Designing a minibinder against a Lysinibacillus phage-like protein

The binder covers a surface of helices and loops on a phage-like protein from Lysinibacillus, where acidic side chains lie among tyrosines and aliphatic residues. Every structure and binding outcome described here is computed rather than measured.

Target sequence: MPQYKKDDHIINATEKAYEVLYASRGYVPTTEESEYIELYGLSYEELDALQNEMLKKFLDQEEIEYKSRATKKELIALILGDEGVMDGTNGTENTHSNESK

Starting binder sequence: SQLQRYQMRFRFNFLIMRAYRPRLRGSSKYKRYMKMRRAYLRRRKSMSEEEQLRIVKELVEMQEEILEELREKMRREREEKKKNQ

Backbone model:
């Protein structure tokens, strides 16, 4: 059963119960907090040391579009926001994957 | 500190929004918020606490507006489902 947290208070609730009763009261999912990736603030060299998979997971978390065949240099540029240097097509635009779902 | 409290709200609201990402990603307000979020997080180390507080307050206000609209939309959808049952 998913867990939600507000300050020091932790509850277990279904997703529907959370949406109806607890979200307006300031509870947040705690399981997703454990998967939160923080790469803002890392240097180019620190980012370059990470696996492409990690960089892509972070870009997905931040909803930054990237090409499936993007080089590591291109992925890092998207994280750092160097738009004038490595502006990939639709990097900061609203064209995200709109595949049927 | 006041900045710390707002940064905590900013992070918590982001986690809530991430749980509802499919419902939010088509909204122009959400897209603007995400762009501003990225700009802040990329540059916050070079900002004073006063600058950060000003920006984080604005980001939290946007988050809470977006979440309030989402909650109302979901309430309407729930009522539509009851009518179809």
């Amino acid at each position: 059963m998913p867990q939600y947290k507000k300050d020091d208070h932790i509850i277990n609730a279904t997703e529907k119960a959370y949406e109806v009763l607890y979200a307006s009261r300031g509870y947040v999912p705690t399981t997703e907090e454990s998967e939160y990736i923080e790469l803002y603030g890392l240097s180019y060299e620190e980012l370059d040391a990470l696996q492409n998979e990690m960089l892509k997971k972070f870009l997905d978390q931040e909803e930054i579009e990237y090409k499936s065949r993007a080089t590591k240099k291109e992925l890092i540029a998207l994280i750092l926001g160097d738009e004038g240097v490595m502006d990939g097509t639709n990097g900061t635009e609203n064209t995200h994957s709109n595949e049927s779902k | 500190s006041q900045l710390q409290r707002y940064q905590m709200r900013f992070r918590f609201n982001f986690l809530i929004m991430r749980a509802y990402r499919p419902r939010l990603r088509g909204s122009s307000k959400y897209k603007r918020y995400m762009k501003m979020r990225r700009a802040y997080l990329r540059r916050r180390k070079s900002m004073s606490e006063e600058e950060q507080l000003r920006i984080v307050k604005e980001l939290v206000e946007m988050q809470e507006e977006i979440l309030e609209e989402l909650r109302e939309k979901m309430r309407r959808e729930r009522e539509e489902k009851k009518k179809n049952q």

The binder has 85 residues in three helices and initially meets the target through helices 1 and 2. Each mutant is compared with the parent, meaning the best design up to that point.

1. Does Tyr30Leu push the binder's predicted affinity up or down? Down. In the parent, Tyr30 on helix 2 lies against target Glu63 and hydrogen-bonds to it. Leucine has neither the hydroxyl nor the flat ring, which may explain the loss, although the mutant cannot be placed reliably on the target. The parent stays.

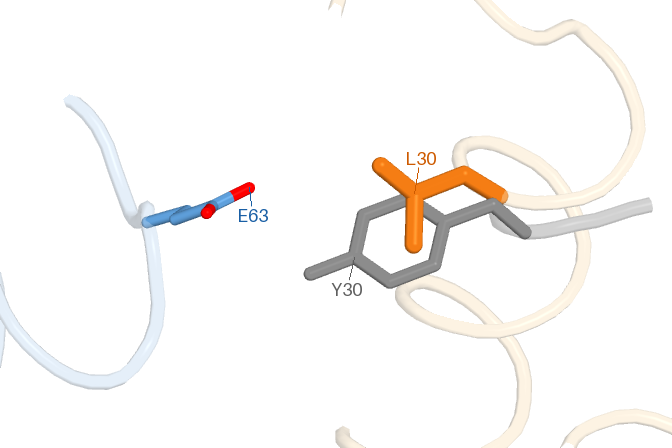
Tyr30Leu beside target Glu63, with the old side chain gray, the new one orange and the target residue blue. Dashes in these pictures mark polar contacts in a single prediction; a bond that most other predictions lack is treated as absent in the text.

2. True or false: Lys31Tyr + Arg37Trp + Leu41Trp + Arg71Met is expected to favor binding? False; it is expected to disfavor binding strongly. On the parent's helix 2, Arg37 hydrogen-bonds to target Tyr36 and forms a salt bridge with Glu62, while Leu41 rests on target Tyr40. Binder residues 31 and 71 have no stable contact. No dependable complex emerges; lost charge pairing and tryptophan's bulk are possible causes.

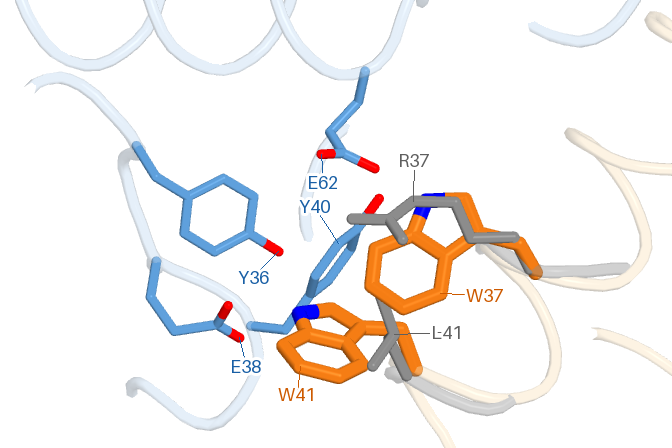
Arg37Trp + Leu41Trp with target Tyr36, Glu38, Tyr40 and Glu62.

3. Up, down, or flat: predicted binding after Arg38Lys? Down. Binder Arg38, on helix 2, hydrogen-bonds to the backbone of target Glu62 and Glu63 and leans on Ile64. The mutant's placement is uncertain, but since lysine keeps the charge, arginine's broad hydrogen-bonding group probably matters here.

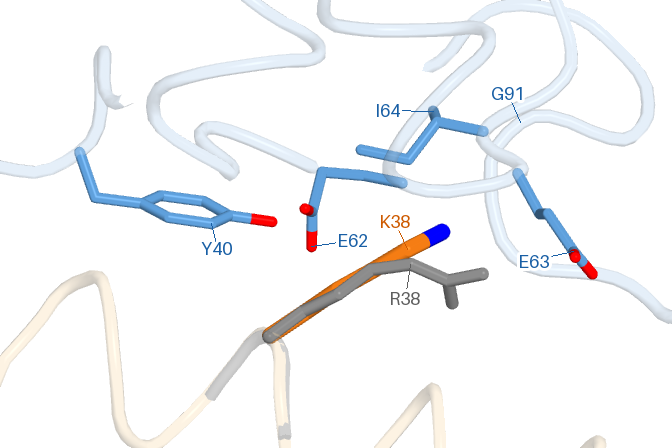
Arg38Lys with target Glu62, Glu63 and Ile64.

4. Is Arg21His + Arg25Trp + Lys31His + Leu41Val enhancing, neutral, or detrimental for modelled affinity? Severely detrimental. The parent's Arg21, on helix 1, pairs with target Glu63 and hydrogen-bonds to the backbone of Asp60 and Gln61. Binder Leu41 touches target Tyr40, while binder Arg25 and Lys31 lack lasting partners. The shorter histidine and valine may fail to reach, but there is no trustworthy pose to check.

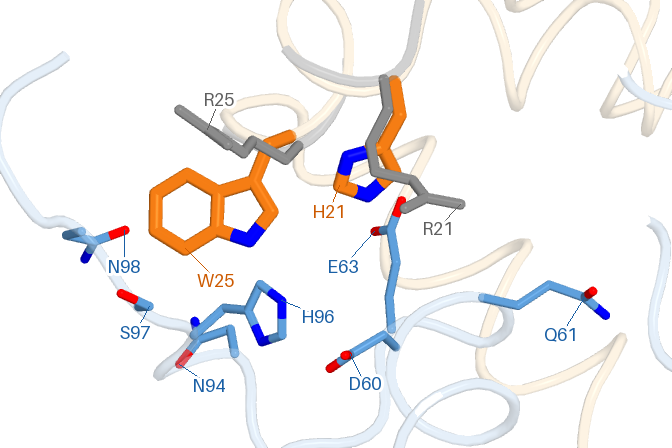
Arg21His + Arg25Trp with target Asp60, Gln61 and Glu63.

5. Would you expect Met34Lys to move computed affinity up or down? Down. Met34, on binder helix 2, lies across target Glu62 and Glu63. Lysine looks like a natural partner for these acids, yet the mutant finds no convincing position. The spot may reward methionine's nonpolar packing more than added charge.

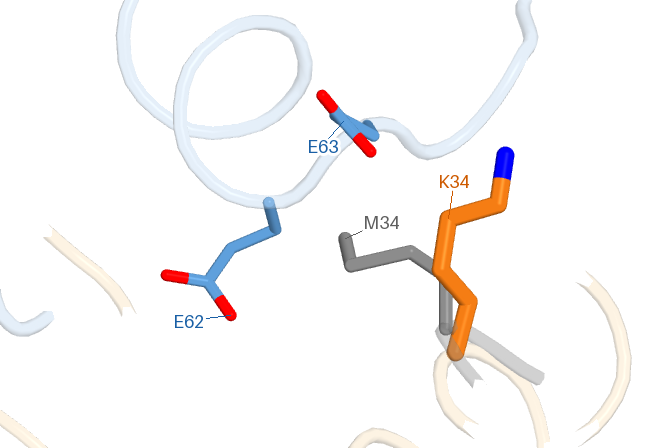
Met34Lys with target Glu62 and Glu63.

6. True or false: Arg11Pro + Arg18Glu + Arg38Glu + Met74Gly favors predicted binding? False; it greatly disfavors it. In the parent, Arg11 rests on target Tyr36, Arg18 grazes an acidic patch around target Glu32, Arg38 bonds to target backbone, and Met74 has no regular partner. The new complex is poorly defined. Glutamates could be repelled by this surface, and proline and glycine could destabilize helices 1 and 3.

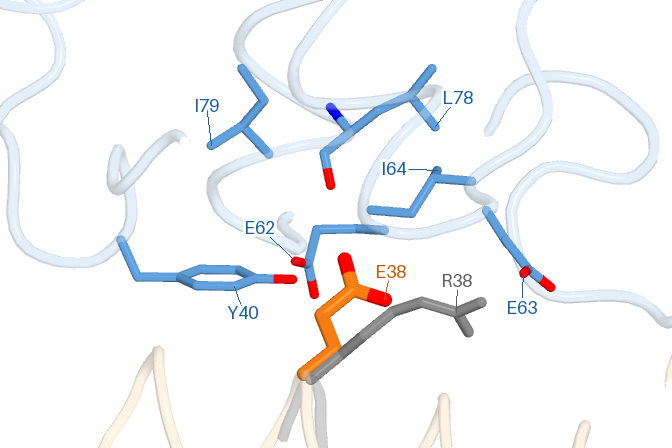
Arg38Glu with target Glu62, Glu63 and Ile64.

7. Up, down, or flat: modelled binding after Phe12His + Leu15Ile + Ile16Gln + Tyr20Phe? Up. All four lie on helix 1. Leu15 touches target Glu33, whereas Ile15 also reaches target Tyr36. His12 brushes target Glu33, where Phe12 has no steady contact, and binder positions 16 and 20 remain unengaged. The binder shifts, bringing its Arg18 against target Gln61. Closer packing may explain the gain, though no replacement can be credited alone. This mutant becomes the parent.

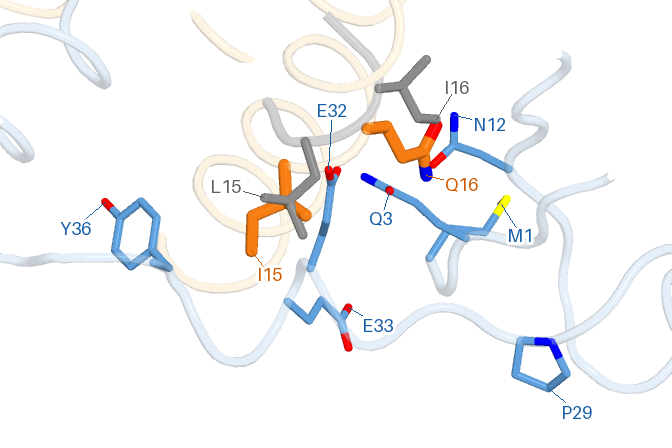
Leu15Ile + Ile16Gln with target Pro29, Glu32, Glu33 and Tyr36.

8. How would you classify Met34Arg for predicted affinity: enhancing, neutral, or detrimental? Detrimental. Arginine gains a salt bridge to target Glu63 but gives up methionine's packing against Glu62. The binder moves, and its Arg38 loses the hydrogen bond to the target Glu62 backbone. The new charge pair apparently does not repay that disruption.

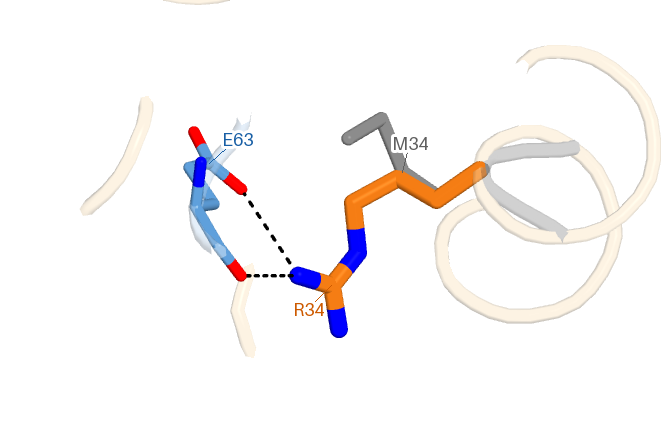
Met34Arg with target Glu63.

9. Does Arg21Glu + Met34Leu + Arg37Phe + Arg44Gln send computed affinity up or down? Far down. The parent's Arg21, Arg37 and Arg44 form salt bridges with target Glu63, Glu62 and Glu38, respectively, and its Met34 lies against target Glu62 and Glu63. The mutant has no reliable bound arrangement. Removing these positive charges and adding a negative one probably suits the acidic surface poorly.

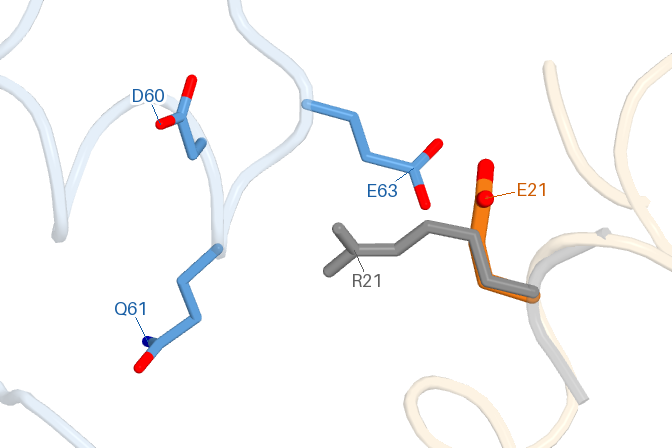
Arg21Glu with target Asp60, Gln61 and Glu63.

10. True or false: Arg25Lys + Met34Arg is predicted to favor binding? False; it is predicted to disfavor binding. Neither side chain at binder position 25 holds a contact. Arg34 trades methionine's packing for a salt bridge and backbone hydrogen bond with target Glu63. As the pose changes, binder Arg21 and Arg38 lose hydrogen bonds to the backbone of target Asp60, Gln61 and Glu62. A basic residue at 34 again seems to unsettle its neighbors.

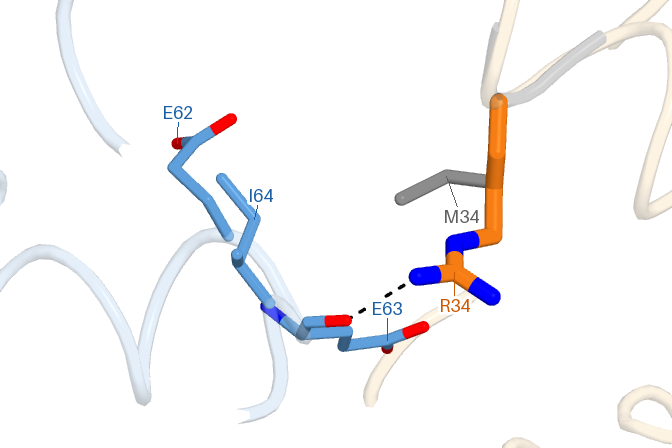
Met34Arg with target Glu62, Glu63 and Ile64.

11. Up, down, or flat: computed binding after Ala19Leu + Arg38His? Roughly flat. On helix 1, Leu19 reaches target Pro29, Thr30 and Thr31, which alanine does not. His38 preserves arginine's bond to the target Glu62 backbone and its contact with Ile64. Both replacements may be neutral, or their effects may cancel. Neither is carried forward.

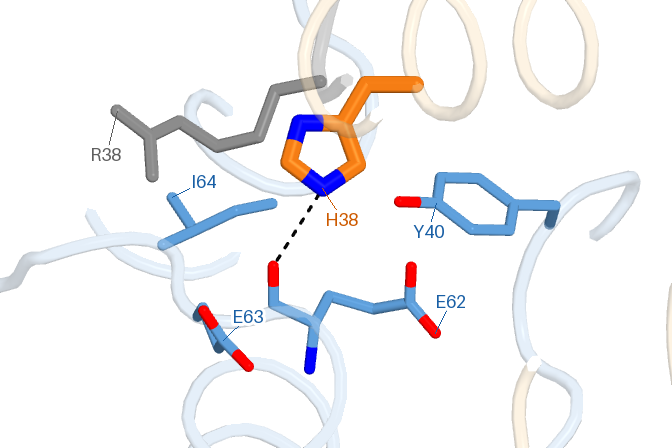
Arg38His with target Tyr40, Glu62, Glu63 and Ile64.

12. Is the expected effect of Tyr30Trp + Leu41His on affinity enhancing, neutral, or detrimental? Strongly detrimental. The parent's Tyr30 hydrogen-bonds to target Glu63, and its Leu41 sits against target Tyr40. Tryptophan is larger and places its hydrogen-bond donor differently, while histidine is more polar than leucine. Either could spoil the fit, and the mutant's pose is too uncertain to say which.

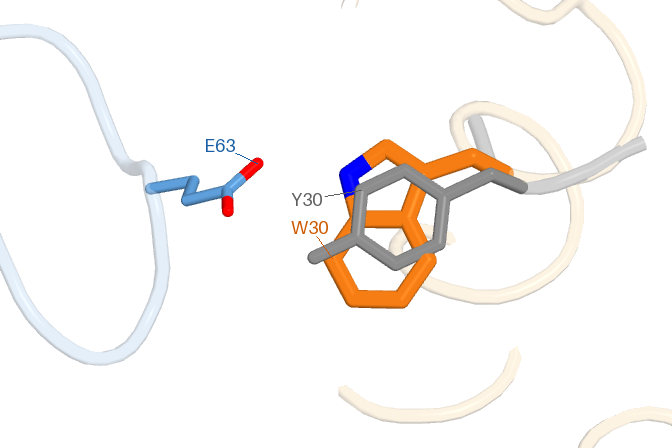
Tyr30Trp with target Glu63.

13. Which way does Phe20Gly + Arg38Tyr + Leu41His + Arg44Tyr push predicted affinity? Sharply down. The replacements alter helix 2 residues that meet target Glu62, Ile64, Tyr40 and Glu38, and no credible complex results. Losing the salt bridge from binder Arg44 may contribute. Binder Phe20 has no firm contact in this parent, but glycine could loosen helix 1.

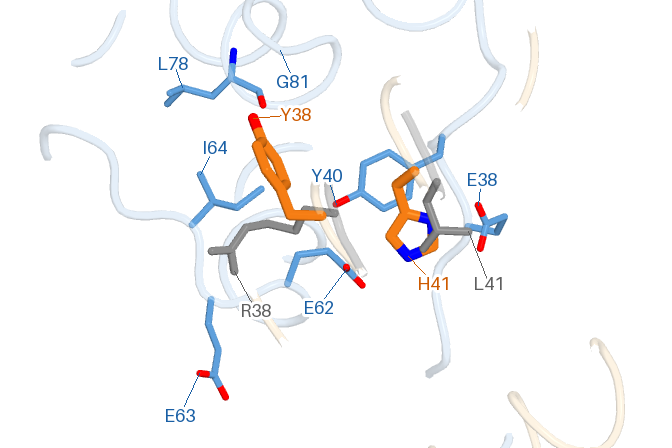
Arg38Tyr + Leu41His with target Glu38, Tyr40, Glu62 and Ile64.

14. True or false: Ser46Lys favors modelled binding? False; the prediction is about unchanged. Ser46, on helix 2, has no consistent partner, whereas lysine forms a salt bridge with target Glu83. Such a pair may gain little over leaving both charges in water. The parent stays.

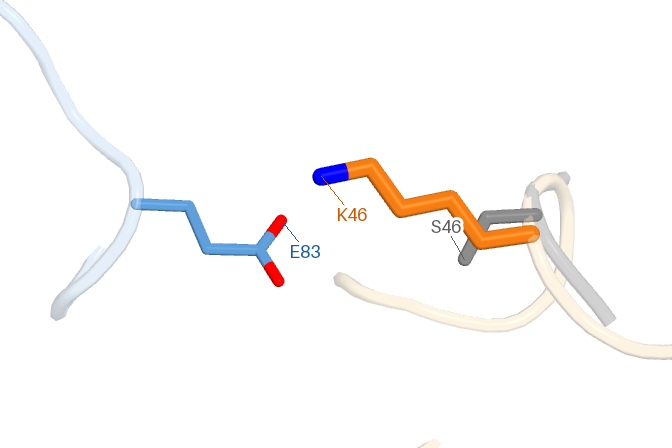
Ser46Lys with target Glu83.

15. Up, down, or flat: predicted binding after Arg71Phe + Arg78Glu? Up, by a large margin. Neither helix 3 arginine engages the target steadily, but Phe71 settles on target Ala23 and Ser24, and Glu78 pairs with target Lys16. In the shifted pose, binder His12 bonds to the target Gly26 backbone, and binder Ile15 adds target Val28 and Glu32. Binder Arg21 loses its backbone bonds. Recruiting helix 3 plausibly drives the gain, and both replacements enter the parent.

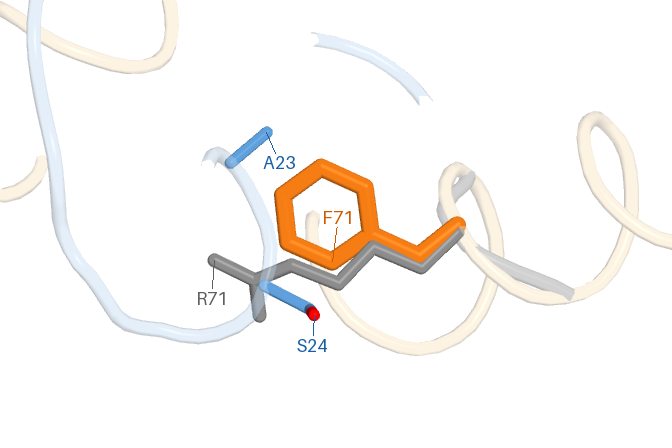
Arg71Phe with target Ala23 and Ser24.

16. Would you call Pro22Arg enhancing, neutral, or detrimental for computed affinity? Enhancing. Neither residue makes a stable target contact, so the effect seems indirect. Binder Arg11 gains a salt bridge to target Glu33, while binder Arg18 packs against target Glu32 and binder Arg21 pairs with it. Removing proline may let helix 1 adjust its shape. This mutant becomes the parent.

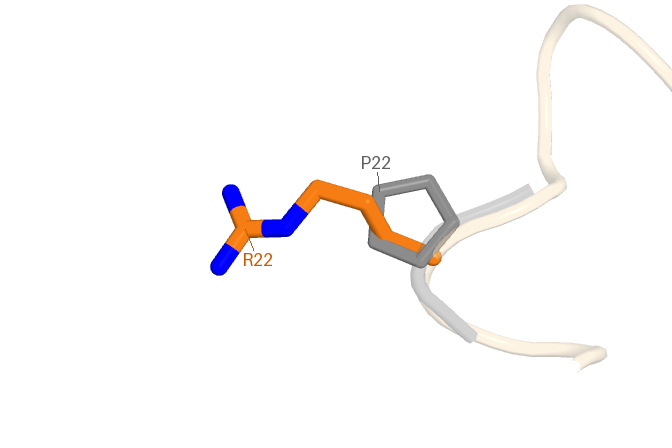
Pro22Arg, with no target residue close enough to be drawn.

17. Do you think Ala19Tyr + Arg42Trp moves modelled affinity up or down? Down. Tyr19 keeps alanine's contact with target Pro29 and adds target Tyr18 and Glu19, and binder Gln16 gains a hydrogen bond to that Tyr18. On helix 2, Trp42 still covers target Tyr40 but lacks arginine's hydrogen bonds to the backbone of target Leu78 and Ile79. That loss may outweigh the added packing, although neither replacement is tested alone.

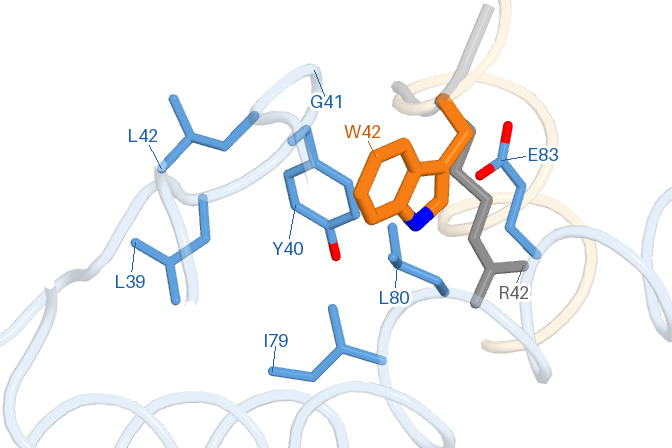
Arg42Trp with target Tyr40, Gly41, Ile79, Leu80 and Glu83.

18. True or false: Ile15Arg is expected to favor binding? False; it is expected to weaken binding greatly. Binder Ile15 nestles among target Val28, Glu32, Glu33 and Tyr36, and arginine retains only Glu33. Binder Arg11 also loses target Glu33 and Tyr36, and binder Gln16 loses its bond to the target Tyr27 backbone. Despite the nearby acids, this site appears to need a compact nonpolar side chain.

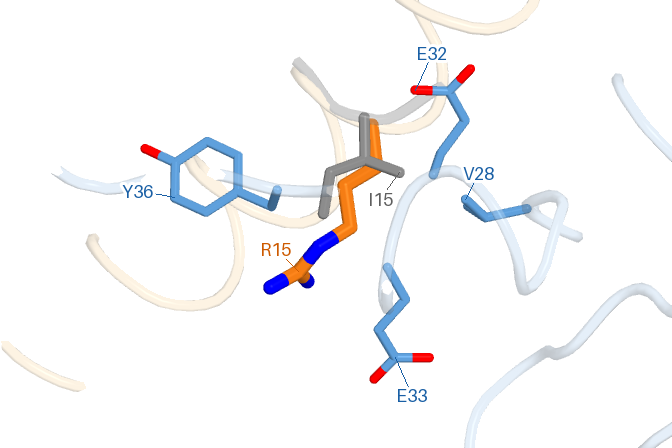
Ile15Arg with target Val28, Glu32, Glu33 and Tyr36.

The best design overall is mutant 16, predicted to bind far better than the start. It carries Phe12His + Leu15Ile + Ile16Gln + Tyr20Phe + Pro22Arg + Arg71Phe + Arg78Glu.

Final binder sequence: SQLQRYQMRFRHNFIQMRAFRRRLRGSSKYKRYMKMRRAYLRRRKSMSEEEQLRIVKELVEMQEEILEELFEKMRREEEEKKKNQ

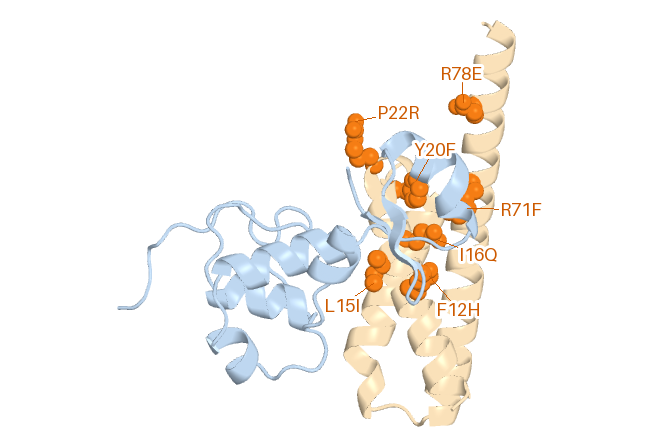
The final complex, with the target pale blue, the binder pale orange and side chains that differ from the start as orange spheres.

The predictions favor a binder that meets this target's acids and exposed backbone with arginines and places nonpolar packing between them. On binder helix 2, that means Arg37 and Arg44 for salt bridges, Arg38 and Arg42 for backbone hydrogen bonds, Tyr30 for its ring and hydroxyl, and Met34 and Leu41 for packing. Histidine at 38 is tolerated, at least alongside Leu19.

On helix 1, they favor a compact hydrophobic residue at 15, arginines at 11, 18 and 21 facing target Glu32 and Glu33, and arginine over proline at 22. Binder His12 and Gln16 bond to target backbone in the final model, and Phe20 lies against a target helix, though their separate value is untested. On helix 3, the favored pair is an aromatic residue at 71 and an acid at 78 opposite target Lys16.

The predictions argue against arginine at binder position 15, a basic residue at 34, leucine at 30, lysine at 38, and combinations that strip away several interface arginines. An added salt bridge or a larger side chain is not enough in itself, especially when it costs existing packing or backbone hydrogen bonds.